Nanobody mutants against a bacterial NifU domain

The target was the bacterial NIF system FeS cluster assembly NifU C-terminal domain-containing protein.

Target sequence: MDKIKAIIDETIRPALKRDGGDLQVVSYKDNVLSIKYQGACGGCPHAAMGTLRFIEQTLKEKVNPDIVVKIA

Starting nanobody, numbered sequentially along the chain: QVKLQESGGGLVQPGESLTLSCAVSVRDFHTYTLGWYRQAPGKQREMVASINSGGTTNYLDSVKGRFTVSRDNTKNTVKLQMNSLKPEDTAIYYCNAYVFKNFIFNGYWGQGTQVTVSS

Modelled complex:
């Protein structure tokens, strides 16, 4: 959790905020991170999908390959 | 057409070195995050090394001090120097490139190159 929170706050959220988005962490359990979109990244299916792929790529890259990201 | 072409794999003895190279035919290569991933039989693909557009690197803990990732923005290549190779480094190594902008994710994978370290 500590490492995931650091990556979210230091890498993921700044990238989203640059383009008018953000996220809220709902839960993390059994390598499943549940989130809600805030702002522009949840505005359409293409933005939501692109944002999800970015979050998963970043967490698999920096934390571990077993992480799955879901929208709550 | 985007194309990622890995080279430099092969069969080596423990303790030896290999250099993997990947040519990446994307526009605006300097904006991409580049990486090397590996997959051994029966295991999930795992990140080995990455290097972002600003040159910041990240490494799998088990390869730190042995592997070095680098990029050449004039030749559009990313390289992985692998020193002190061990049998557990045996895997198919994949080149990866991605960029995320305006909530659009563009990501690409190479076909992979086999690295075998004999036991």
């Amino acid at each position: 959790m500590d490492k995931i929170k650091a990556i979210i706050d230091e890498t993921i959220r700044p990238a989203l905020k640059r383009d008018g988005g953000d996220l809220q962490v709902v839960s993390y359990k059994d390598n499943v991170l549940s989130i809600k979109y805030q702002g522009a990244c949840g505005g359409c299916p293409h933005a939501a999908m692109g944002t999800l792929r970015f979050i998963e790529q970043t967490l698999k890259e920096k934390v571990n390959p077993d992480i799955v990201v879901k929208i709550a | 057409q985007v194309k990622l072409q890995e080279s430099g794999g092969g069969l080596v003895q423990p303790g030896e070195s290999l250099t993997l190279s990947c040519a990446v035919s994307v526009r605006d290569f300097h904006t991409y995050t580049l990486g090397w991933y590996r997959q051994a039989p029966g295991k999930q693909r795992e990140m080995v090394a990455s290097i972002n557009s600003g040159g910041t690197t990240n490494y799998l803990d088990s390869v730190k001090g042995r592997f070095t990732v680098s990029r050449d923005n004039t030749k559009n290549t990313v390289k992985l120097q692998m020193n002190s190779l061990k049998p557990e480094d045996t895997a198919i190594y994949y080149c990866n490139a991605y960029v995320f902008k305006n909530f659009i994710f563009n990501g690409y994978w190479g076909q992979g190159t086999q690295v075998t370290v004999s036991s």

The structures and binding effects here are model predictions, and experiments might show something different.

Mutant 1. The binder changes were Asn58 to Ser and Asn102 to Arg. Asn58, in CDR2, had hydrogen-bonded to the backbone of target Glu61, and the backbone of Asn102, in CDR3, to target Asp19. Computed binding went down sharply from the starting design. No reliable binding position emerged, so the loss could not be traced to either change.

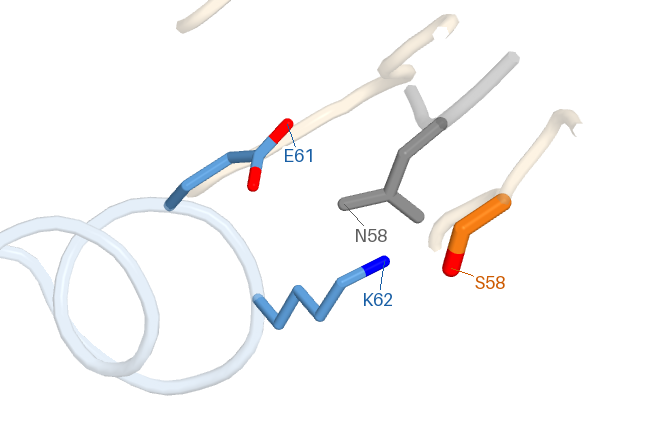
Asn58 to Ser near Glu61 and Lys62, with the old side chain gray, the new one orange and target residues blue. Here and below, any dashes link polar atoms that lie close in one sampled model; the description keeps to bonds found in a majority of the models.

Mutant 2. Thr31 to Leu in CDR1 was combined with Lys101 to Glu and Gly107 to Asp in CDR3. Only Lys101 had reached the target, grazing Asp19. The mutant was inferior by the score, and its placement was uncertain. A carboxylate at 101 may have been repelled by target Asp19.

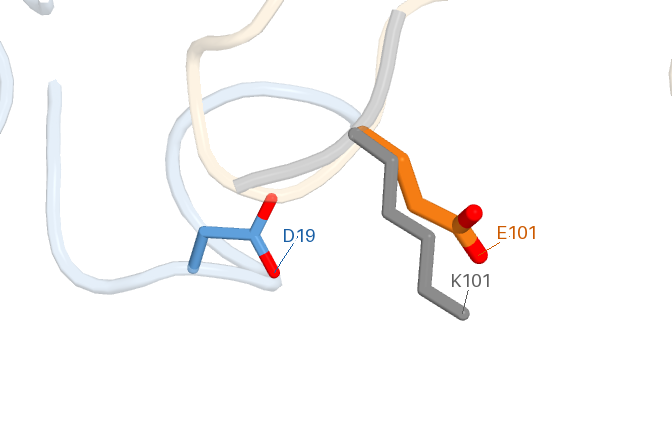
Lys101 to Glu beside target Asp19.

Mutant 3. The changes were Thr56 to Ser in CDR2, Lys101 to Arg and Gly107 to Glu. Lys101 had brushed target Asp19, while the other two had no consistent partner. Predicted affinity was higher, and all three were carried into the running best. Glu107 formed a salt bridge with target Arg53, Ser56 grazed Lys62, and Arg101 still only brushed Asp19. Binder Tyr98 gained packing against target Glu61, while binder Ser50 and Asn96 lost their hydrogen bonds to Glu61 and Gln57, respectively. The new charge pair was the likeliest source of the gain, though it was not tested alone.

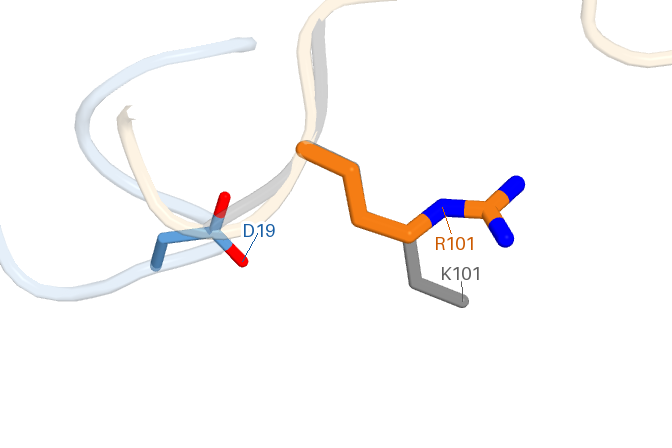
Lys101 to Arg beside target Asp19.

Mutant 4. Two CDR3 rings were replaced, Phe103 to Leu and Phe105 to Tyr. Phe103 had lain against target Asp19, Gly21, Ala40, Cys41 and Ala47, and Phe105 against Gly50, Arg53, Phe54 and Gln57. The modelled interaction got much weaker. Leu103 gained a backbone hydrogen bond to Asp19 but lost Gly21, and Tyr105 lost Gln57. Leucine may have filled a site lined with small residues less fully than a flat ring.

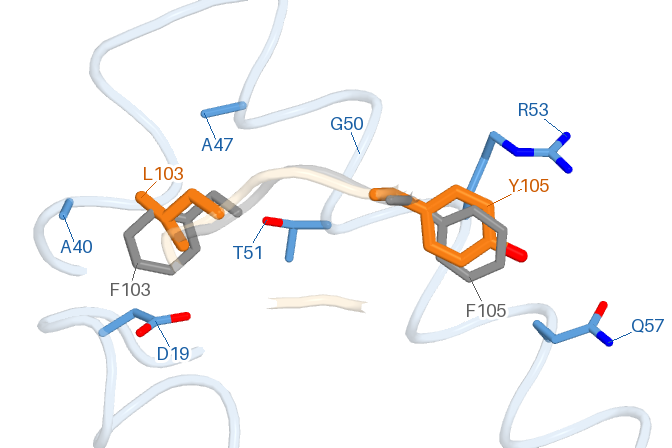
Phe103 to Leu and Phe105 to Tyr among target Asp19, Ala40, Ala47, Gly50, Arg53 and Gln57.

Mutant 5. This mutant carried Asn58 to Thr, Phe103 to Tyr and Glu107 to Leu. In the running best, Asn58 rested against target Glu61 and Lys62, Phe103 filled the site by Ala40 and Cys41, and Glu107 paired with Arg53. The modelled interface deteriorated badly, with no dependable docking. Leucine could not supply the salt bridge, which was probably part of the cost.

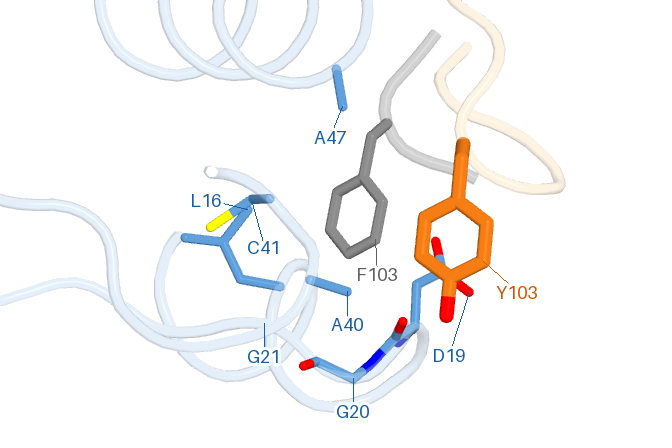
Phe103 to Tyr, overlaid on the earlier design's pose, near target Leu16, Asp19, Gly21 and Cys41.

Mutant 6. Ser50 to Gly in CDR2 accompanied Tyr98 to Leu in CDR3. Ser50 had only skimmed target Glu61, whereas Tyr98 lay against Gln57 and Glu61 and hydrogen-bonded to the latter. Predicted affinity was far lower, and the binder could not be placed with confidence. Leucine has neither a ring to lay along the target helix nor a donor for Glu61, a plausible cause.

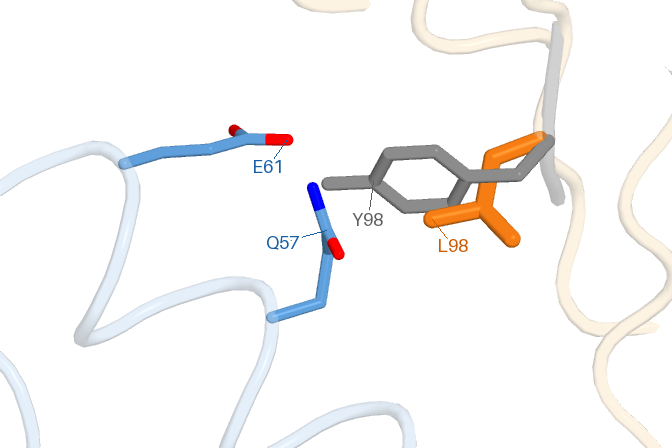
Tyr98 to Leu, overlaid on the earlier design's pose, beside target Gln57 and Glu61.

Mutant 7. The changes were Asn58 to Arg, where the asparagine had touched target Glu61 and Lys62, and Phe103 to Asn, where the ring had covered Ala40, Cys41 and Ala47. By the score, the mutant was far inferior. Its orientation was unresolved, but a small polar amide seemed a poor match for the largely nonpolar surface under 103.

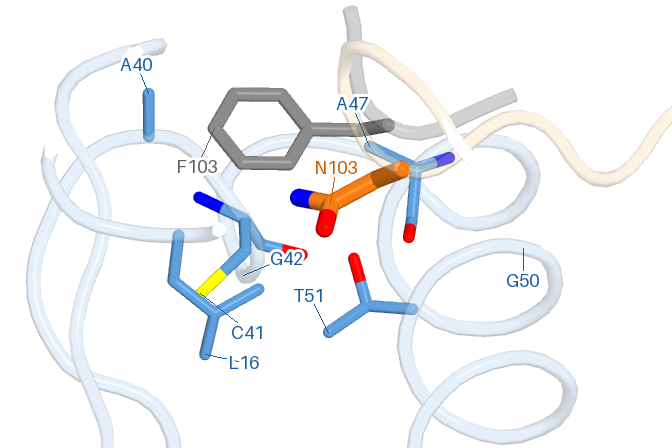
Phe103 to Asn, overlaid on the earlier design's pose, near target Leu16, Ala40, Cys41 and Ala47.

Mutant 8. CDR3 received Tyr98 to Asp, Arg101 to Ser and Phe103 to Tyr. The old residues had, respectively, hydrogen-bonded to target Glu61, grazed Asp19 and occupied the Cys41 site. Computed binding went down steeply, and no trustworthy complex was obtained. Asp98 would have put a negative charge near Glu61 in place of a donor, probably an unfavorable exchange.

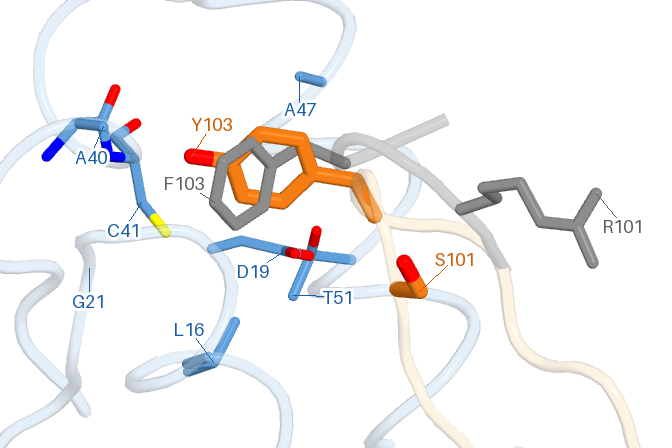
Phe103 to Tyr and Arg101 to Ser near target Leu16, Asp19, Gly21 and Cys41.

Mutant 9. Phe100 to Leu was paired with Phe103 to Val. Phe100, also in CDR3, had nestled against target Leu16, Gly50, Thr51 and Phe54, and Phe103 against the patch around Ala47. The modelled interaction became far weaker, with no settled binding mode. Both replacements were hydrophobic, which suggested that size and shape mattered too at one or both positions.

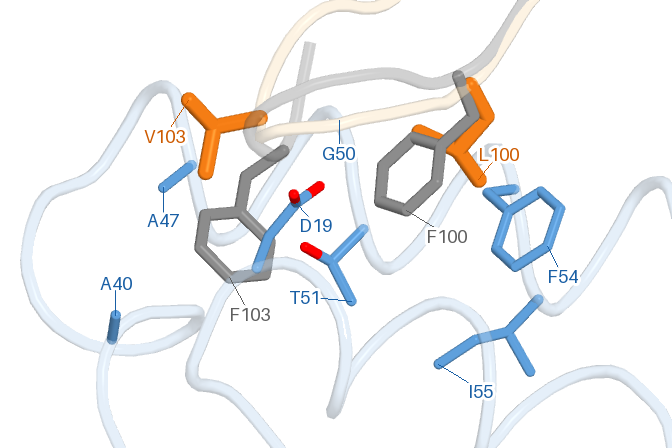
Phe103 to Val and Phe100 to Leu, overlaid on the earlier design's pose, near target Ala40, Ala47, Thr51 and Phe54.

Mutant 10. The changes were Asn102 to Gln and Phe103 to Tyr. Asn102 had bonded through its backbone to target Asp19, and Phe103 had sat between Asp19, Gly21 and Cys41. Predicted affinity was lower. Tyr103 kept most of the packing and hydrogen-bonded to the backbone of target Leu16, Asp19 and Gly21, but Gln102 lost the bond to Asp19. The new bonds may not have repaid that loss and the cost of burying a hydroxyl.

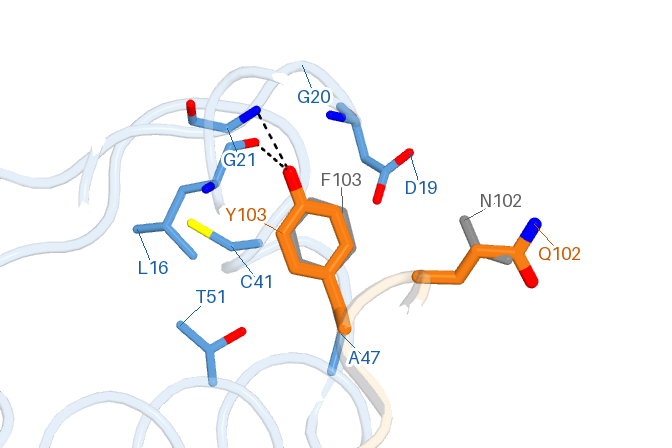
Phe103 to Tyr and Asn102 to Gln near target Leu16, Asp19, Gly21 and Cys41.

Mutant 11. Tyr98 to Asn, Phe100 to Lys and Arg101 to Pro were made together. Tyr98 had engaged target Gln57 and Glu61, Phe100 the patch around Leu16 and Phe54, and Arg101, lightly, Asp19. The modelled interface deteriorated severely, leaving the binder's position in doubt. Two lost rings, a charge on a nonpolar patch and a proline constraining the loop could each have contributed.

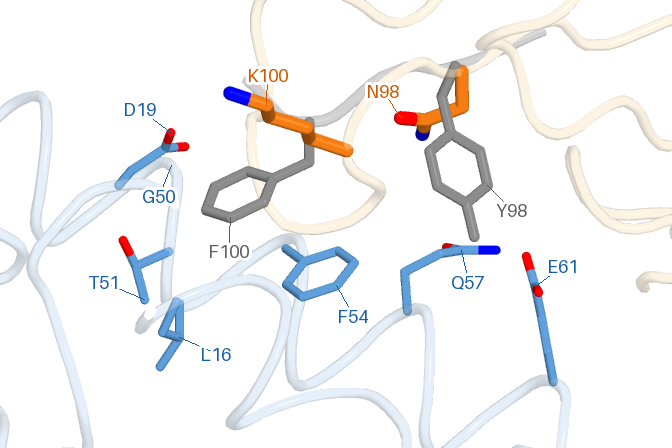
Phe100 to Lys and Tyr98 to Asn, overlaid on the earlier design's pose, near target Leu16, Phe54, Gln57 and Glu61.

Mutant 12. CDR2 received Ser53 to Asp and Asn58 to Ser. Binder Ser53 had no regular partner, and Asn58 leaned on target Glu61 and Lys62. Computed binding went up, making this the running best. Asp53 found no partner either, and Ser58 touched its neighbors only lightly. Elsewhere, binder Ser56 gained a hydrogen bond to target Lys62, and Arg101 a salt bridge with Asp19. The benefit seemed indirect, perhaps because the smaller residue at 58 let the binder settle differently. Ser58 had also been in mutant 1, so it was not favorable in every combination.

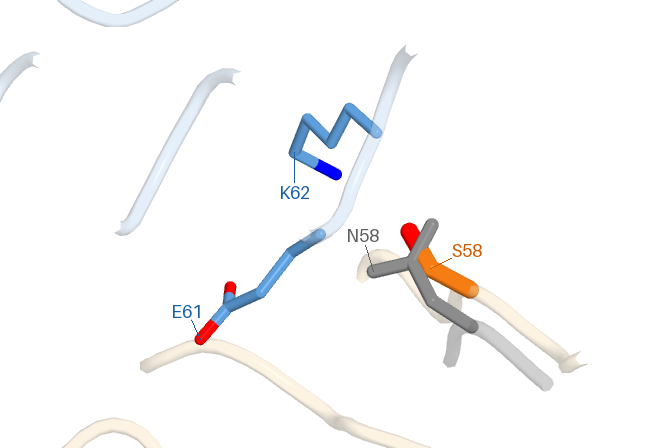
Asn58 to Ser beside target Glu61 and Lys62.

Mutant 13. The changes were Ser58 to His and Phe103 to Asn. The serine had skimmed target Glu61 and Lys62, and the ring had covered Ala40, Cys41 and Ala47. The mutant was far inferior by the score and had no well-defined placement. As in mutant 7, the ring was lost while 58 grew bulkier, so the two effects remained entangled.

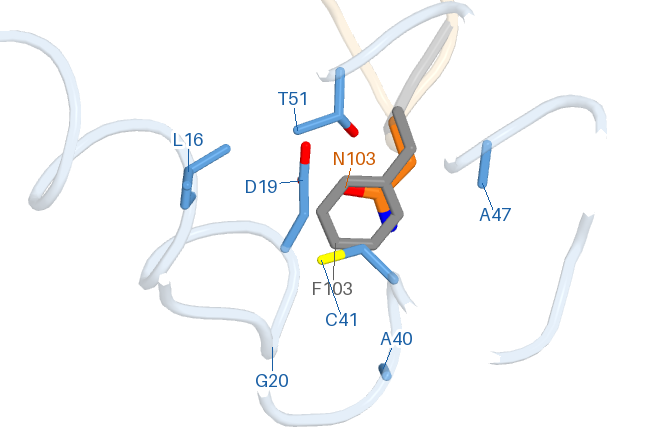
Phe103 to Asn near target Leu16, Asp19, Ala40, Cys41 and Ala47.

Mutant 14. Tyr98 to His came with Arg101 to Glu. Tyr98 had contacted target Gln57 and Glu61, while Arg101 paired with Asp19 and lay against the like-charged Arg18. Predicted affinity was much lower. His98 kept the Gln57 contact and the hydrogen bond to Glu61 but lost the packing against Glu61, and Glu101 merely grazed Asp19. The smaller ring and the reversed charge probably both cost something.

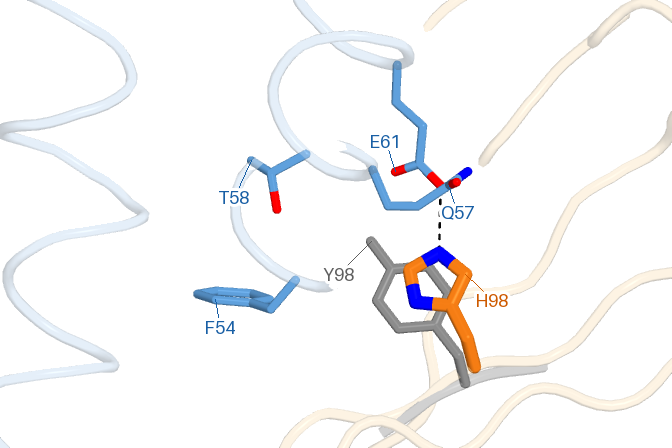
Tyr98 to His near target Phe54, Gln57, Thr58 and Glu61.

Mutant 15. This mutant combined Ser50 to Gly, Phe103 to Leu and Phe105 to Arg. Ser50 had brushed target Glu61, Phe103 had filled the Cys41 site, and Phe105 had lain along Gly50, Arg53, Phe54 and Gln57. The modelled interaction weakened greatly, and no credible arrangement was found. Besides the lost rings, repulsion between Arg105 and target Arg53 was a possible cause.

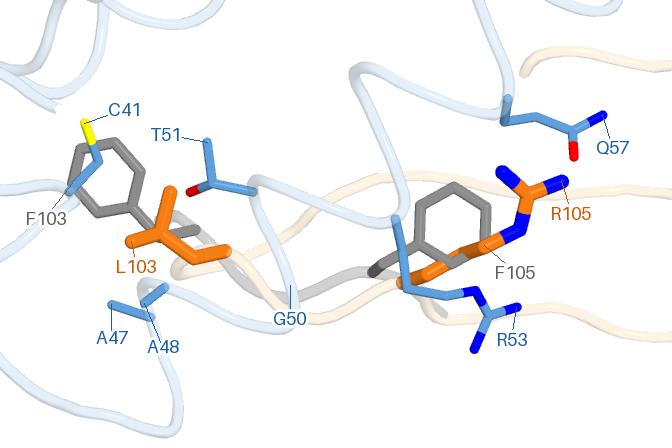
Phe103 to Leu and Phe105 to Arg, overlaid on the earlier design's pose, near target Cys41, Ala47, Arg53 and Gln57.

Mutant 16. The changes were Ser58 to Asn, restoring the starting residue, and Phe105 to Tyr. Ser58 had lightly touched target Glu61 and Lys62, and Phe105 the helix from Gly50 to Gln57. Computed binding went down. Asn58 regained its closer contacts and Tyr105 kept all of the ring's partners, so the contacts did not explain the decline.

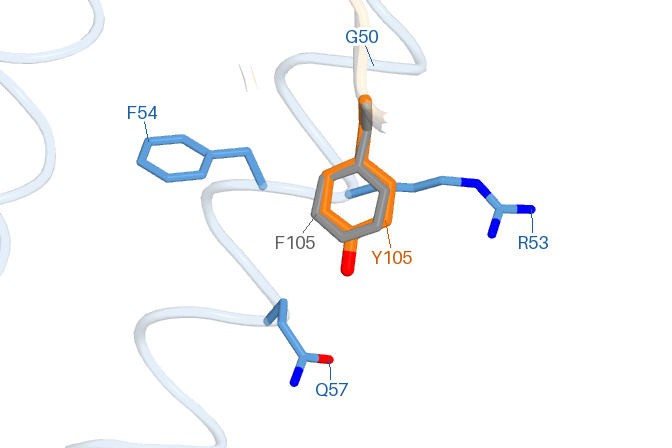
Phe105 to Tyr against target Gly50, Arg53, Phe54 and Gln57.

Mutant 17. Tyr98 to Trp, Asn102 to Met and Phe105 to Tyr were combined. The old residues had engaged target Gln57 and Glu61, Asp19, and the helix around Arg53, respectively. Predicted affinity was essentially unchanged, and the running best was retained. Trp98 kept the bond to Glu61 and also reached Phe54, Met102 kept the backbone bond and added packing against Asp19, and Tyr105 held the same partners. Binder Ser50 regained its bond to Glu61, but Arg101 lost its salt bridge. Tryptophan probably fitted because, like tyrosine, it offers a large ring and a donor.

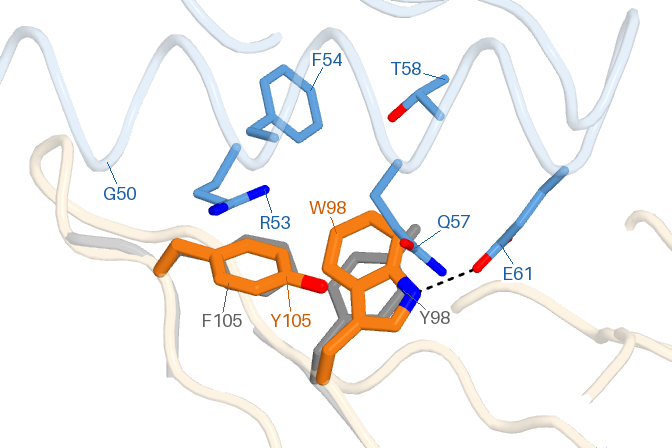
Phe105 to Tyr and Tyr98 to Trp near target Arg53, Phe54, Gln57 and Glu61.

Mutant 18. The changes were Ser50 to Phe, Phe103 to Trp and Phe105 to Val. Ser50 had grazed target Glu61, while the rings had covered the Cys41 site and the helix around Phe54. The modelled interface deteriorated markedly, and docking was inconclusive. Crowding at 50 or 103, or too little side chain at 105, could have been responsible.

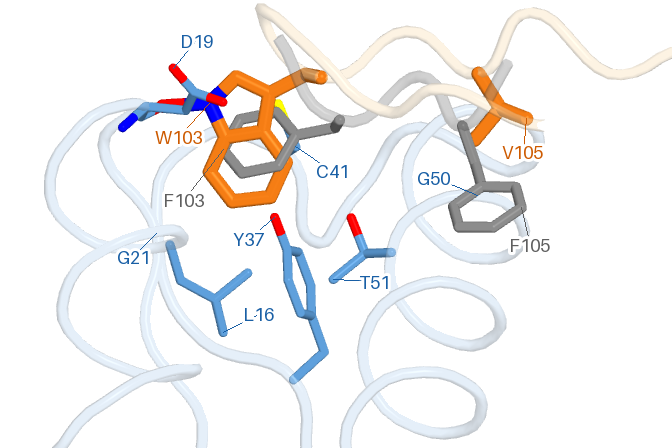
Phe103 to Trp and Phe105 to Val near target Leu16, Asp19, Tyr37, Cys41 and Gly50.

Mutant 19. Val99 to Thr was paired with Asn102 to Arg in CDR3. Val99 had no lasting target contact, and Asn102 bonded through its backbone to target Asp19. The mutant was superior by the score, and both changes were kept. Thr99 stayed clear of the target, Arg102 retained the backbone bond, and Arg101 lost its salt bridge, so the contacts offered no clear reason. Extra positive charge near Asp19 may have helped, but only in context, since Arg102 had also been in mutant 1.

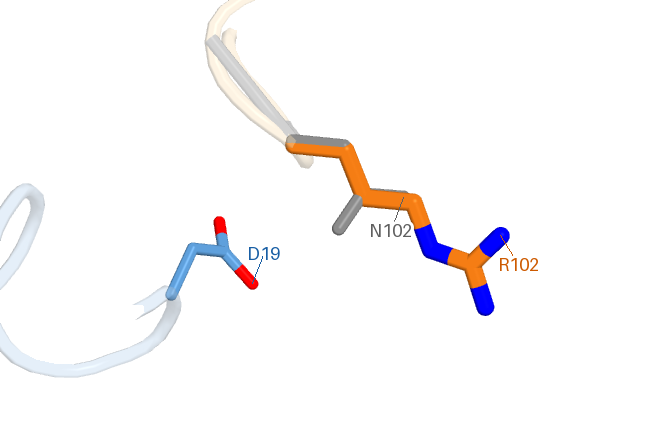
Asn102 to Arg beside target Asp19.

Mutant 19 was the best design overall, with a confidently modelled interface and far higher predicted affinity than the start. It carried Ser53 to Asp, Thr56 to Ser, Asn58 to Ser, Val99 to Thr, Lys101 to Arg, Asn102 to Arg and Gly107 to Glu.

Final sequence: QVKLQESGGGLVQPGESLTLSCAVSVRDFHTYTLGWYRQAPGKQREMVASINDGGSTSYLDSVKGRFTVSRDNTKNTVKLQMNSLKPEDTAIYYCNAYTFRRFIFNEYWGQGTQVTVSS

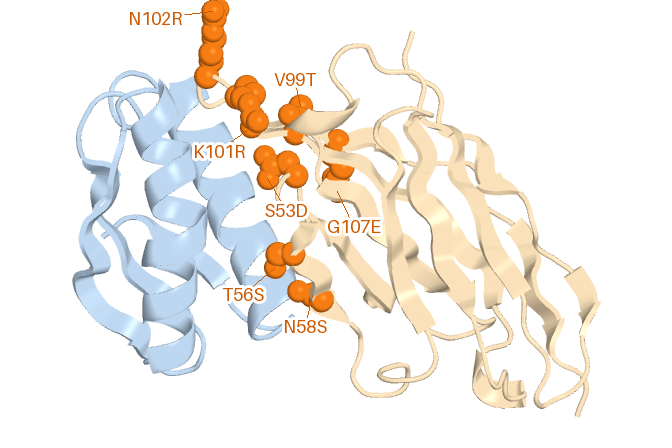
The whole final complex, with the target pale blue, the binder pale orange and side chains that differ from the start as orange spheres.

The predictions favored an aromatic CDR3 core: Phe100 against target Leu16, Gly50, Thr51 and Phe54, Phe103 in the site around Gly21, Ala40, Cys41 and Ala47, and Phe105 along the helix at Arg53, Phe54 and Gln57. Position 98 suited a large ring that could donate a hydrogen bond to target Glu61, with tyrosine retained and tryptophan tolerated. Tyrosine at 105 broke even in only one combination.

Around that core, the predictions favored polar partners: Glu107 for target Arg53, Ser56 for Lys62 with a small Ser58 nearby, and arginines at 101 and 102 near Asp19, where 102 bonded through its backbone. Binder framework residues Tyr37 and Met47, never varied, contacted target Gln57 and Glu61, respectively.

Changes were always tested in groups, so individual effects remain inferences. On that evidence, the predictions favored avoiding any replacement of Phe100 or Phe103, smaller side chains at 98, nonaromatic ones at 105, and a negative charge at 101.